Designing a minibinder for an Acinetobacter DUF4265 protein

How can a small protein cover an oily surface while also satisfying the charges around it? That is the problem at this site on the DUF4265 domain-containing protein of Acinetobacter chinensis, where phenylalanine, isoleucine and methionine side chains lie among glutamates, aspartates and lysines. Our binder has 64 residues and meets the site with two helices and several loops.

Target sequence: MIYHKVGVNYINLDNEDDYEWLVCVKNDQNSYKVKSLPFFINHFALDDIITVNINDISGVYICGERIQSSGSSIIRIIFYNLTTDFIDSVINYLDSLGCTCGSMAKHFYSINIPENVDYQSLEKYMNSFYISNLEYSEGCISDKHWSDMKKI

Starting binder: MKRRFKNPPDLYELLKRFAKFLEENGDFDIDGPVWYYRSGDGSIIVSDADQNAEKLKRILRRLL

Folding the sequences together gives this model.
Amino acid sequence: MIYHKVGVNYINLDNEDDYEWLVCVKNDQNSYKVKSLPFFINHFALDDIITVNINDISGVYICGERIQSSGSSIIRIIFYNLTTDFIDSVINYLDSLGCTCGSMAKHFYSINIPENVDYQSLEKYMNSFYISNLEYSEGCISDKHWSDMKKI
Amino acid sequence: MKRRFKNPPDLYELLKRFAKFLEENGDFDIDGPVWYYRSGDGSIIVSDADQNAEKLKRILRRLL
């Protein structure tokens, strides 16, 4: 399988263009599938299908648009309690639901939540923690997961 | 119309809280192993971890 590094443009805190680089695989002639967890952007979840613009000179791949949602969603977690047993208990549970978990720093995780997970239940689980142990933020939330939350 | 009873912070608000936590605890070492794993099919996808870690450090400094 051949992986491509694809830049996703966003406007940073200094109001300047910046990029997050994702790993993607070719899906068909004009589309690519997201295969790495986004940590900073809110545009995509794992397995979303995107278009890519390839610079003819530099060979750099830049994300165009999302063409198809995978139905997955992204959350990010900051762990304040770095006790191994605590982190493992959270990550093992999310894994048991079918989530994909990854980290770029010992405190900072990105979690992909697949379509078949009930997001209302996931939200309840995440809100069950004291803020002194962890907090989380929502990234890309799929239409299906938004729908799960509308059951009020 | 979409409704929530409780809204988590957006990412930069979360990272600002994290930056204050690091400052209060005097532990600015956020480095650690980069782990990517997937339940089920066993796919593991690695991004540019060093570039992302440096981006996180820059964001945290900016938010302090």

All structures here are generated by modelling, and the effects on binding are predicted from them, not measured. Each step edits the reference, meaning the best design so far, and is compared with it.

Step 1. Does I44->P hurt binding? Prediction: no, binding is essentially unchanged. The binder's loop residue I44 has no lasting contact with the target, and proline only grazes target Y3. Elsewhere, binder R3 gains salt bridges to target E123 and E138, and binder F5 settles against E123, with no net benefit. The starting design remains the reference.

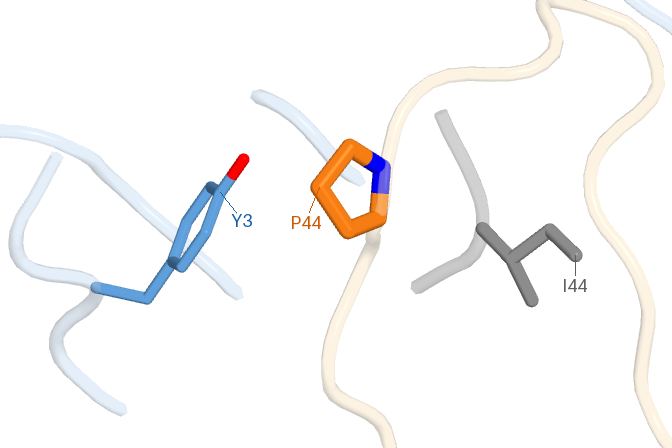
I44->P near target Y3, with the old binder laid onto the new pose; close-ups show old side chains in gray, new ones in orange and target residues in blue. In every panel, a dashed line is a polar contact in that particular model; the discussion ignores those that don't recur across predictions.

Step 2. Is the F5->K variant a tighter or a looser binder than the reference? Prediction: neither, affinity is about the same. At this binder loop position, neither phenylalanine nor lysine holds a steady contact, which probably explains why trading a ring for a charge matters so little. The edit is set aside.

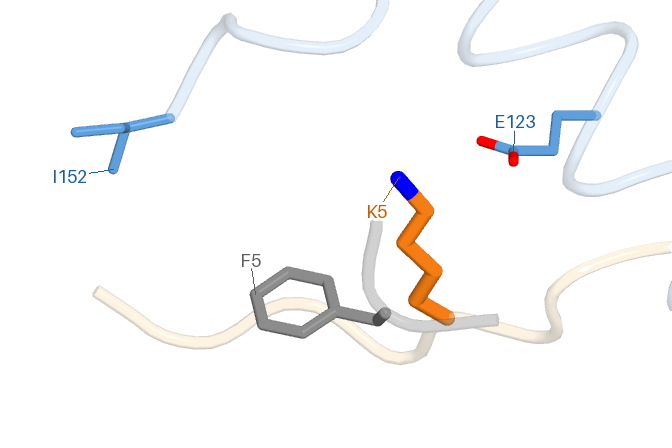
F5->K, shown with target E123 and I152.

Step 3. What is the verdict on L11->E with D27->N? Prediction: strongly unfavourable, with much weaker binding. Binder L11, in the first helix, rests against target F40, R76 and F108 and makes a backbone hydrogen bond to S137, whereas loop residue D27 has no stable contact. The variant yields no reliable pose. Burying a carboxylate beside two aromatic rings is the likely cost, though the edits are not separated. Both are dropped.

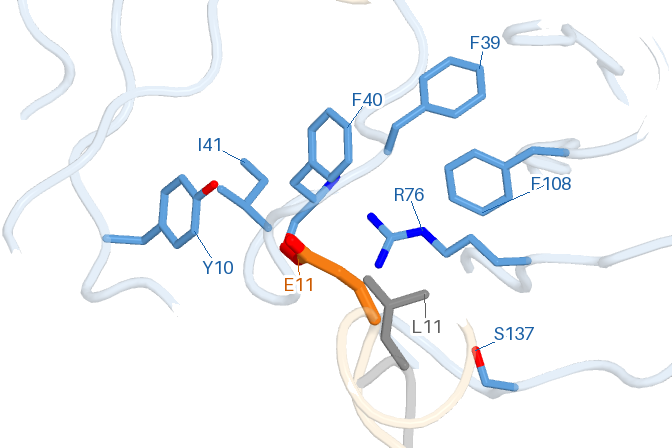
L11->E among target residues including F40, R76, F108 and S137.

Step 4. Do L11->W and F21->L hurt binding? Prediction: yes, severely. The model cannot place this binder with confidence. Tryptophan may be too bulky for the space by target F40 and F108, while leucine removes the first-helix ring that lay against target Y80. Either could be responsible, and we keep neither.

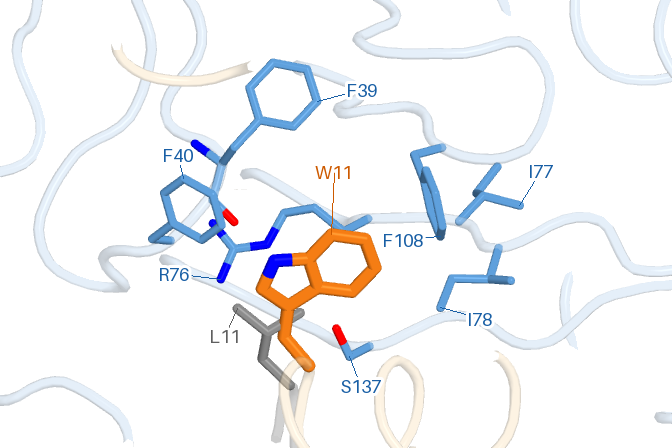
L11->W with nearby target F40, R76, I78 and F108.

Step 5. With R3->V and I30->Q, is binding tighter or looser? Prediction: neither, it roughly matches the reference. Binder R3 only brushes target M149 and I152, and valine makes no steady contact. Binder I30 skims target A105, K106 and H107, and glutamine skims just K106. These loop side chains seem to have little to lose. The reference stands.

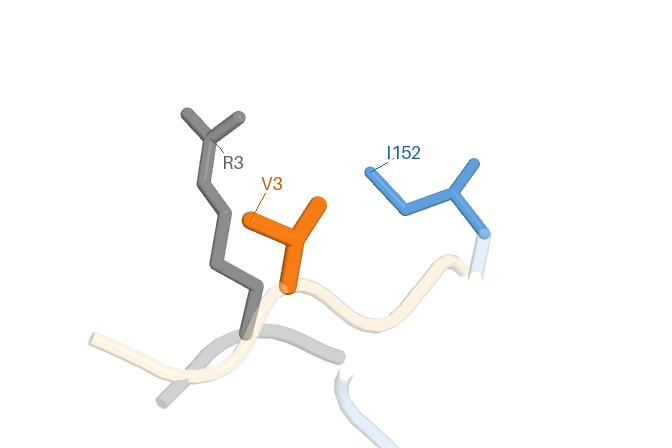
R3->V beside target I152.

Step 6. How does F18->K fare? Prediction: very poorly, with far weaker binding. In the binder's first helix, F18 lies against target I78 and H107. With lysine there is no trustworthy pose to inspect, but a flexible, charged chain is plausibly a poor substitute for a flat nonpolar ring over an isoleucine. F18 stays.

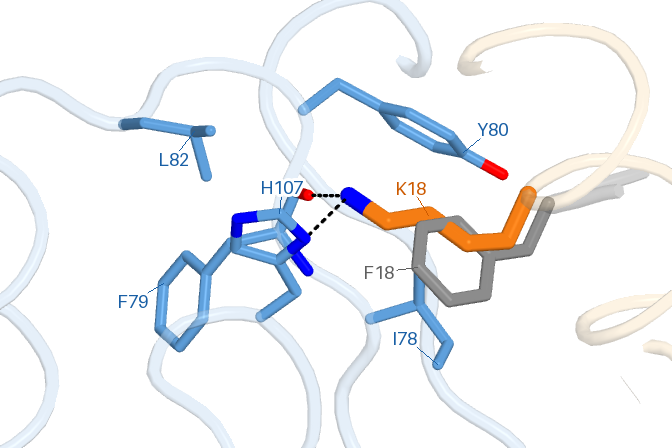
F18->K with target residues including I78, Y80 and H107.

Step 7. Do R3->M and L14->Q weaken binding? Prediction: yes, greatly. Binder M3 has no steady contact. First-helix L14 sits against target I78, E135, Y136 and S137; glutamine still touches the first three and hydrogen-bonds to S137 and the E135 backbone. Binder Y37 and Q51 also gain contacts with target T100 and W21, respectively. Since position 3 tolerated valine, suspicion falls on Q14, whose hydrogen bonds may not repay the cost of shedding water. Both edits are discarded.

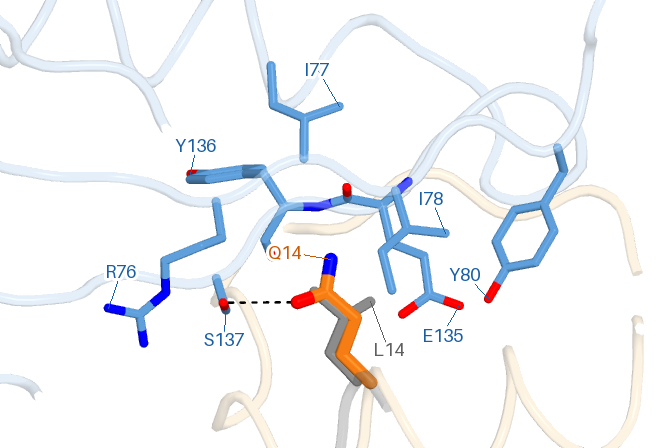
L14->Q against target I78, E135, Y136 and S137, among others.

Step 8. Does R17->S give a tighter or a looser binder? Prediction: neither, affinity holds about level. Binder R17, in the first helix, forms a salt bridge with target E135, while serine hardly reaches E135 or Y80. Binder M1 picks up a contact with target Y130. The bridge appears dispensable, perhaps because water competes well for both charges. The reference keeps R17.

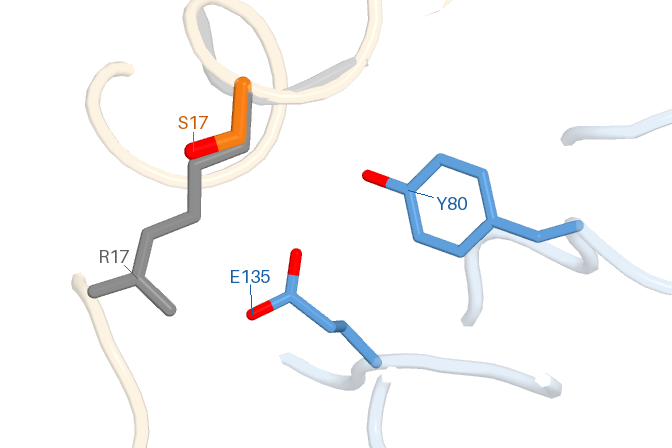
R17->S near target Y80 and E135.

Step 9. What is the verdict on Y12->R? Prediction: neutral, with binding little changed. First-helix Y12 leans on target L13, and arginine preserves that contact while adding a hydrogen bond to the L13 backbone. The extra binder R3 and F5 contacts of step 1 reappear, but binder K55 loses its hydrogen bond to target Y10. Gains and losses may cancel, and the edit is not adopted.

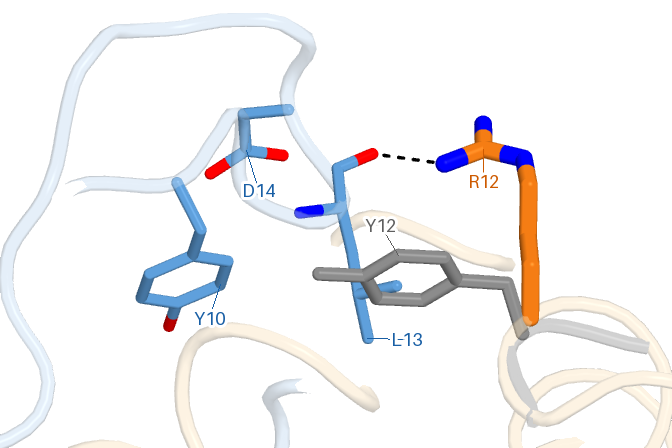
Y12->R alongside target Y10, L13 and D14.

Step 10. Is binding harmed by L11->A with L56->Q? Prediction: yes, badly. Binder L56, in the second helix, contacts target F40, M104 and F108, sharing both phenylalanines with binder L11. No dependable pose emerges. Shrinking one leucine and making the other polar probably strips this patch of its nonpolar cover, though we cannot apportion the loss. Both leucines stay.

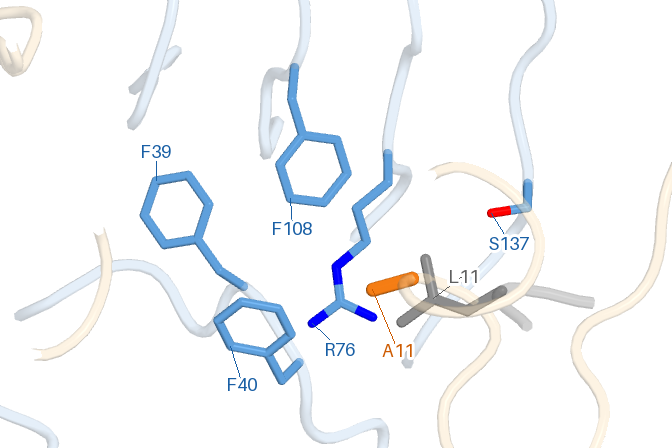
L11->A facing target F39, F40, R76, F108 and S137.

Step 11. Tighter or looser with P8->E and R17->K? Prediction: much looser. Binder loop residue P8 nestles against target Y136 and E138, and the variant's placement is uncertain. Lysine retains the charge at a position that tolerated serine, so E8 is the likelier cause: it removes a rigid ring and could repel target E138. Neither edit is retained.

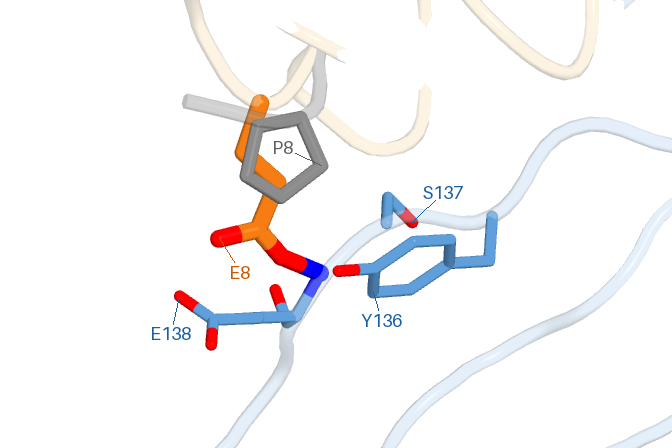
P8->E next to target Y136, S137 and E138.

Step 12. What should we make of N52->L? Prediction: favourable, binding improves. In the binder's second helix, N52 touches target F40 and M104. Leucine keeps both and also reaches E20 and F39. Replacing an amide with a hydrocarbon of similar size likely suits this largely oily pocket, since no polar group has to give up its water. This variant becomes the reference.

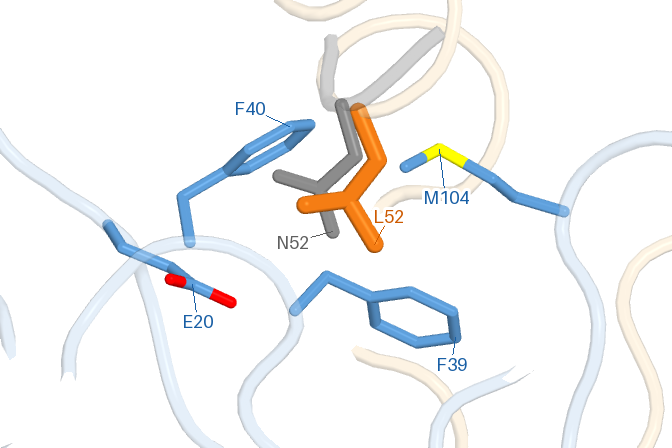
N52->L amid target E20, F39, F40 and M104.

Step 13. Do R17->N and I30->H hurt binding? Prediction: yes, by a wide margin. Asparagine cannot reproduce binder R17's salt bridge to target E135, and histidine replaces a binder residue that only grazes target M104 and A105. No convincing pose results. Both positions accepted other substitutions earlier, so the contacts do not explain this loss. We drop the pair.

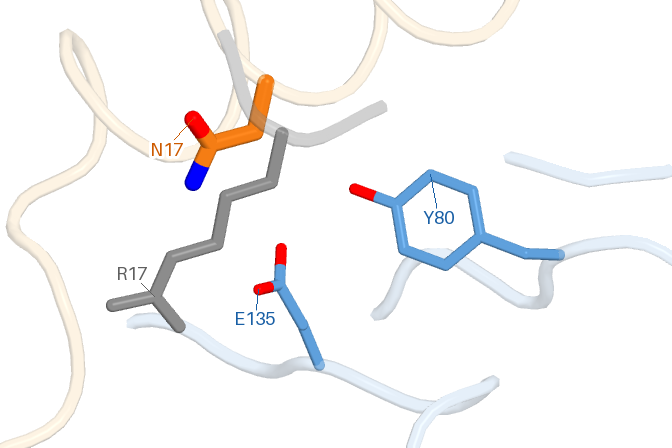
R17->N with target Y80 and E135.

Step 14. Is the L52->F variant tighter or looser than the reference? Prediction: far looser. Binder L52 fits among target E20, F39, F40 and M104, but with phenylalanine the model finds no secure arrangement. The ring is nonpolar too, so its bulk or rigid shape is the probable difficulty. L52 remains.

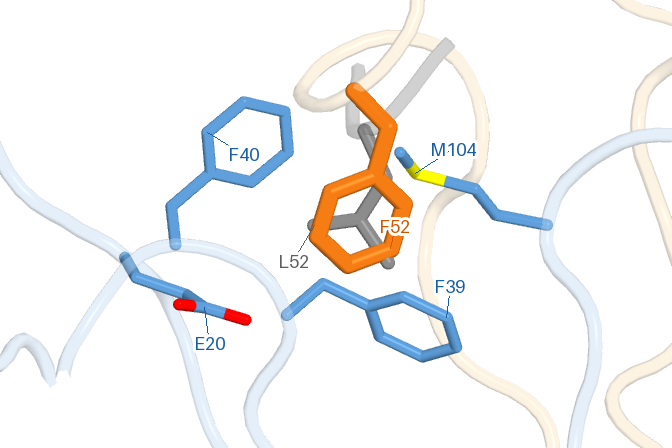
L52->F with surrounding target E20, F39, F40 and M104.

Step 15. And the verdict on L52->A? Prediction: unfavourable, with much weaker binding. Of the leucine's target partners, alanine retains only M104. Binder P9 and L11 gain backbone hydrogen bonds to target S137, while binder R62 no longer rests on target L13. Alanine presumably leaves the pocket underfilled. Taken together, asparagine, leucine, phenylalanine and alanine suggest that this pocket selects for size as well as nonpolar character. We keep leucine.

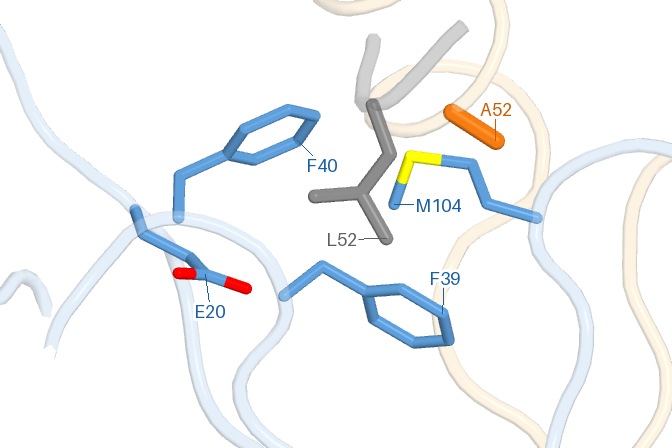
L52->A opposite target E20, F39, F40 and M104.

Step 16. Do I44->P and V46->S hurt binding? Prediction: no, they help. Binder position 44 has no steady contact before or after, and in the second helix serine gives up V46's faint touch on target V23. Binder D29 gains a backbone hydrogen bond to target K106, while binder I45 leaves target Y3. The contacts offer no clear explanation, so the effect may be indirect. P44 alone was neutral in an earlier background and S46 is untested alone, so the pair shares the credit. Both enter the new reference.

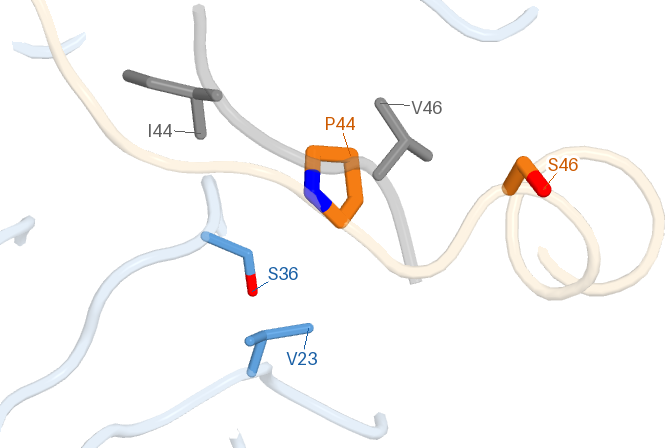
I44->P and V46->S near target V23 and S36, with the old binder laid onto the new pose.

Step 17. Do P8->Q and K55->Q make binding tighter or looser? Prediction: much looser. Binder Q8 touches and hydrogen-bonds to target Y136 but loses E138. In the second helix, Q55 keeps the lysine's hydrogen bond to target Y10 and its contact with F40, yet loses the salt bridge to D18 and the hydrogen bond to the Y19 backbone. Binder I30 also loses a backbone hydrogen bond with target K106, although binder L15 gains contacts with target F40 and F108. Losing either the proline or the charge could account for the decline, and both edits are rejected.

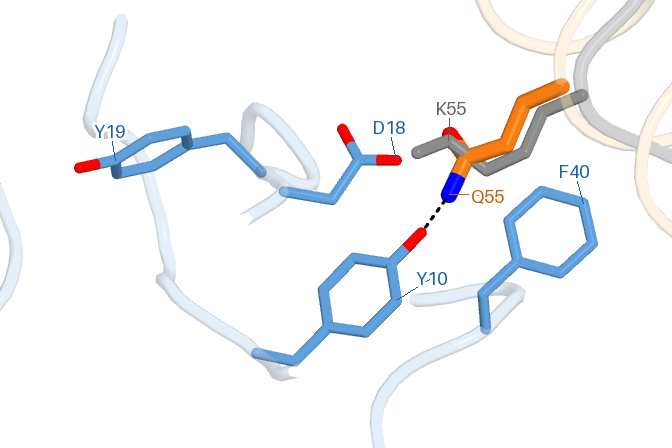
K55->Q with target Y10, D18, Y19 and F40.

Step 18. What is the verdict on N7->T? Prediction: neutral, binding is about the same. Neither asparagine nor threonine engages the target steadily from this binder loop, so the exchange of small polar groups probably goes unnoticed at the interface. The reference is unchanged.

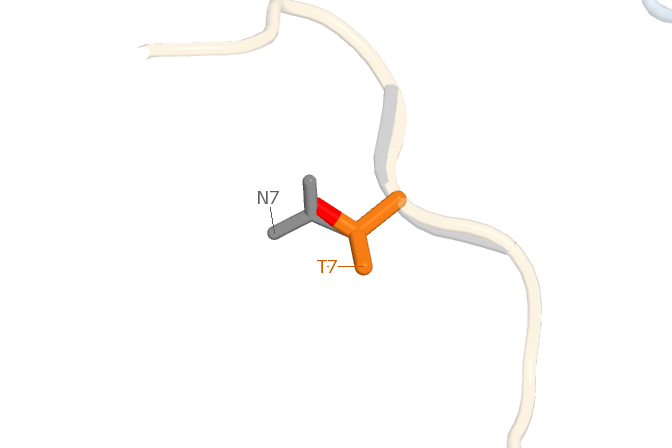
N7->T, with no target residue close enough to be drawn.

The best design overall is that of step 16, carrying I44->P, V46->S and N52->L. Its interface is modelled with confidence, and it is predicted to bind better than the start.

Final binder: MKRRFKNPPDLYELLKRFAKFLEENGDFDIDGPVWYYRSGDGSPISSDADQLAEKLKRILRRLL

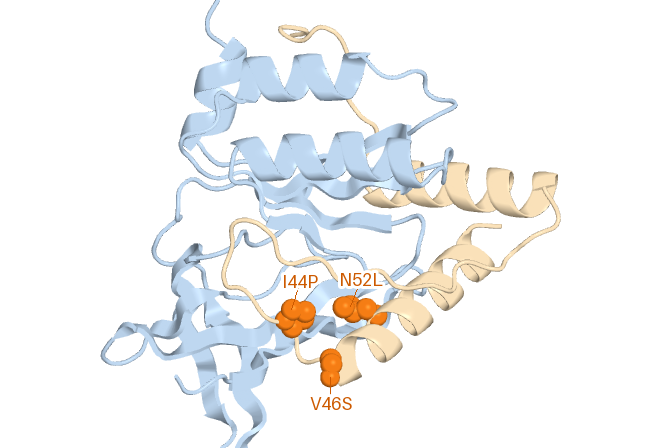
The whole final complex, with the target in pale blue, the binder in pale orange and side chains that differ from the start as orange spheres.

So what does this target want? The predictions favour well-fitted nonpolar side chains. The clearest evidence is for leucine at binder position 52, against target F39, F40 and M104, and for phenylalanine at 18, against target I78 and H107. They also favour keeping binder L11 and L56 over target F40 and F108, L14 against target I78, and F21 against target Y80, though these were only changed in pairs. The same caution applies to binder P8 beside target Y136, to the positive K55 facing target D18, and to the helpful combination of P44 and S46.

Binder positions 3, 5, 7 and 12 look more permissive, while 17 and 30 tolerate some changes but not every combination. The predictions argue against putting charges or amides on the nonpolar patches, and against overfilling or underfilling the pocket at binder position 52. An extra hydrogen bond or salt bridge does not by itself guarantee a gain in predicted affinity.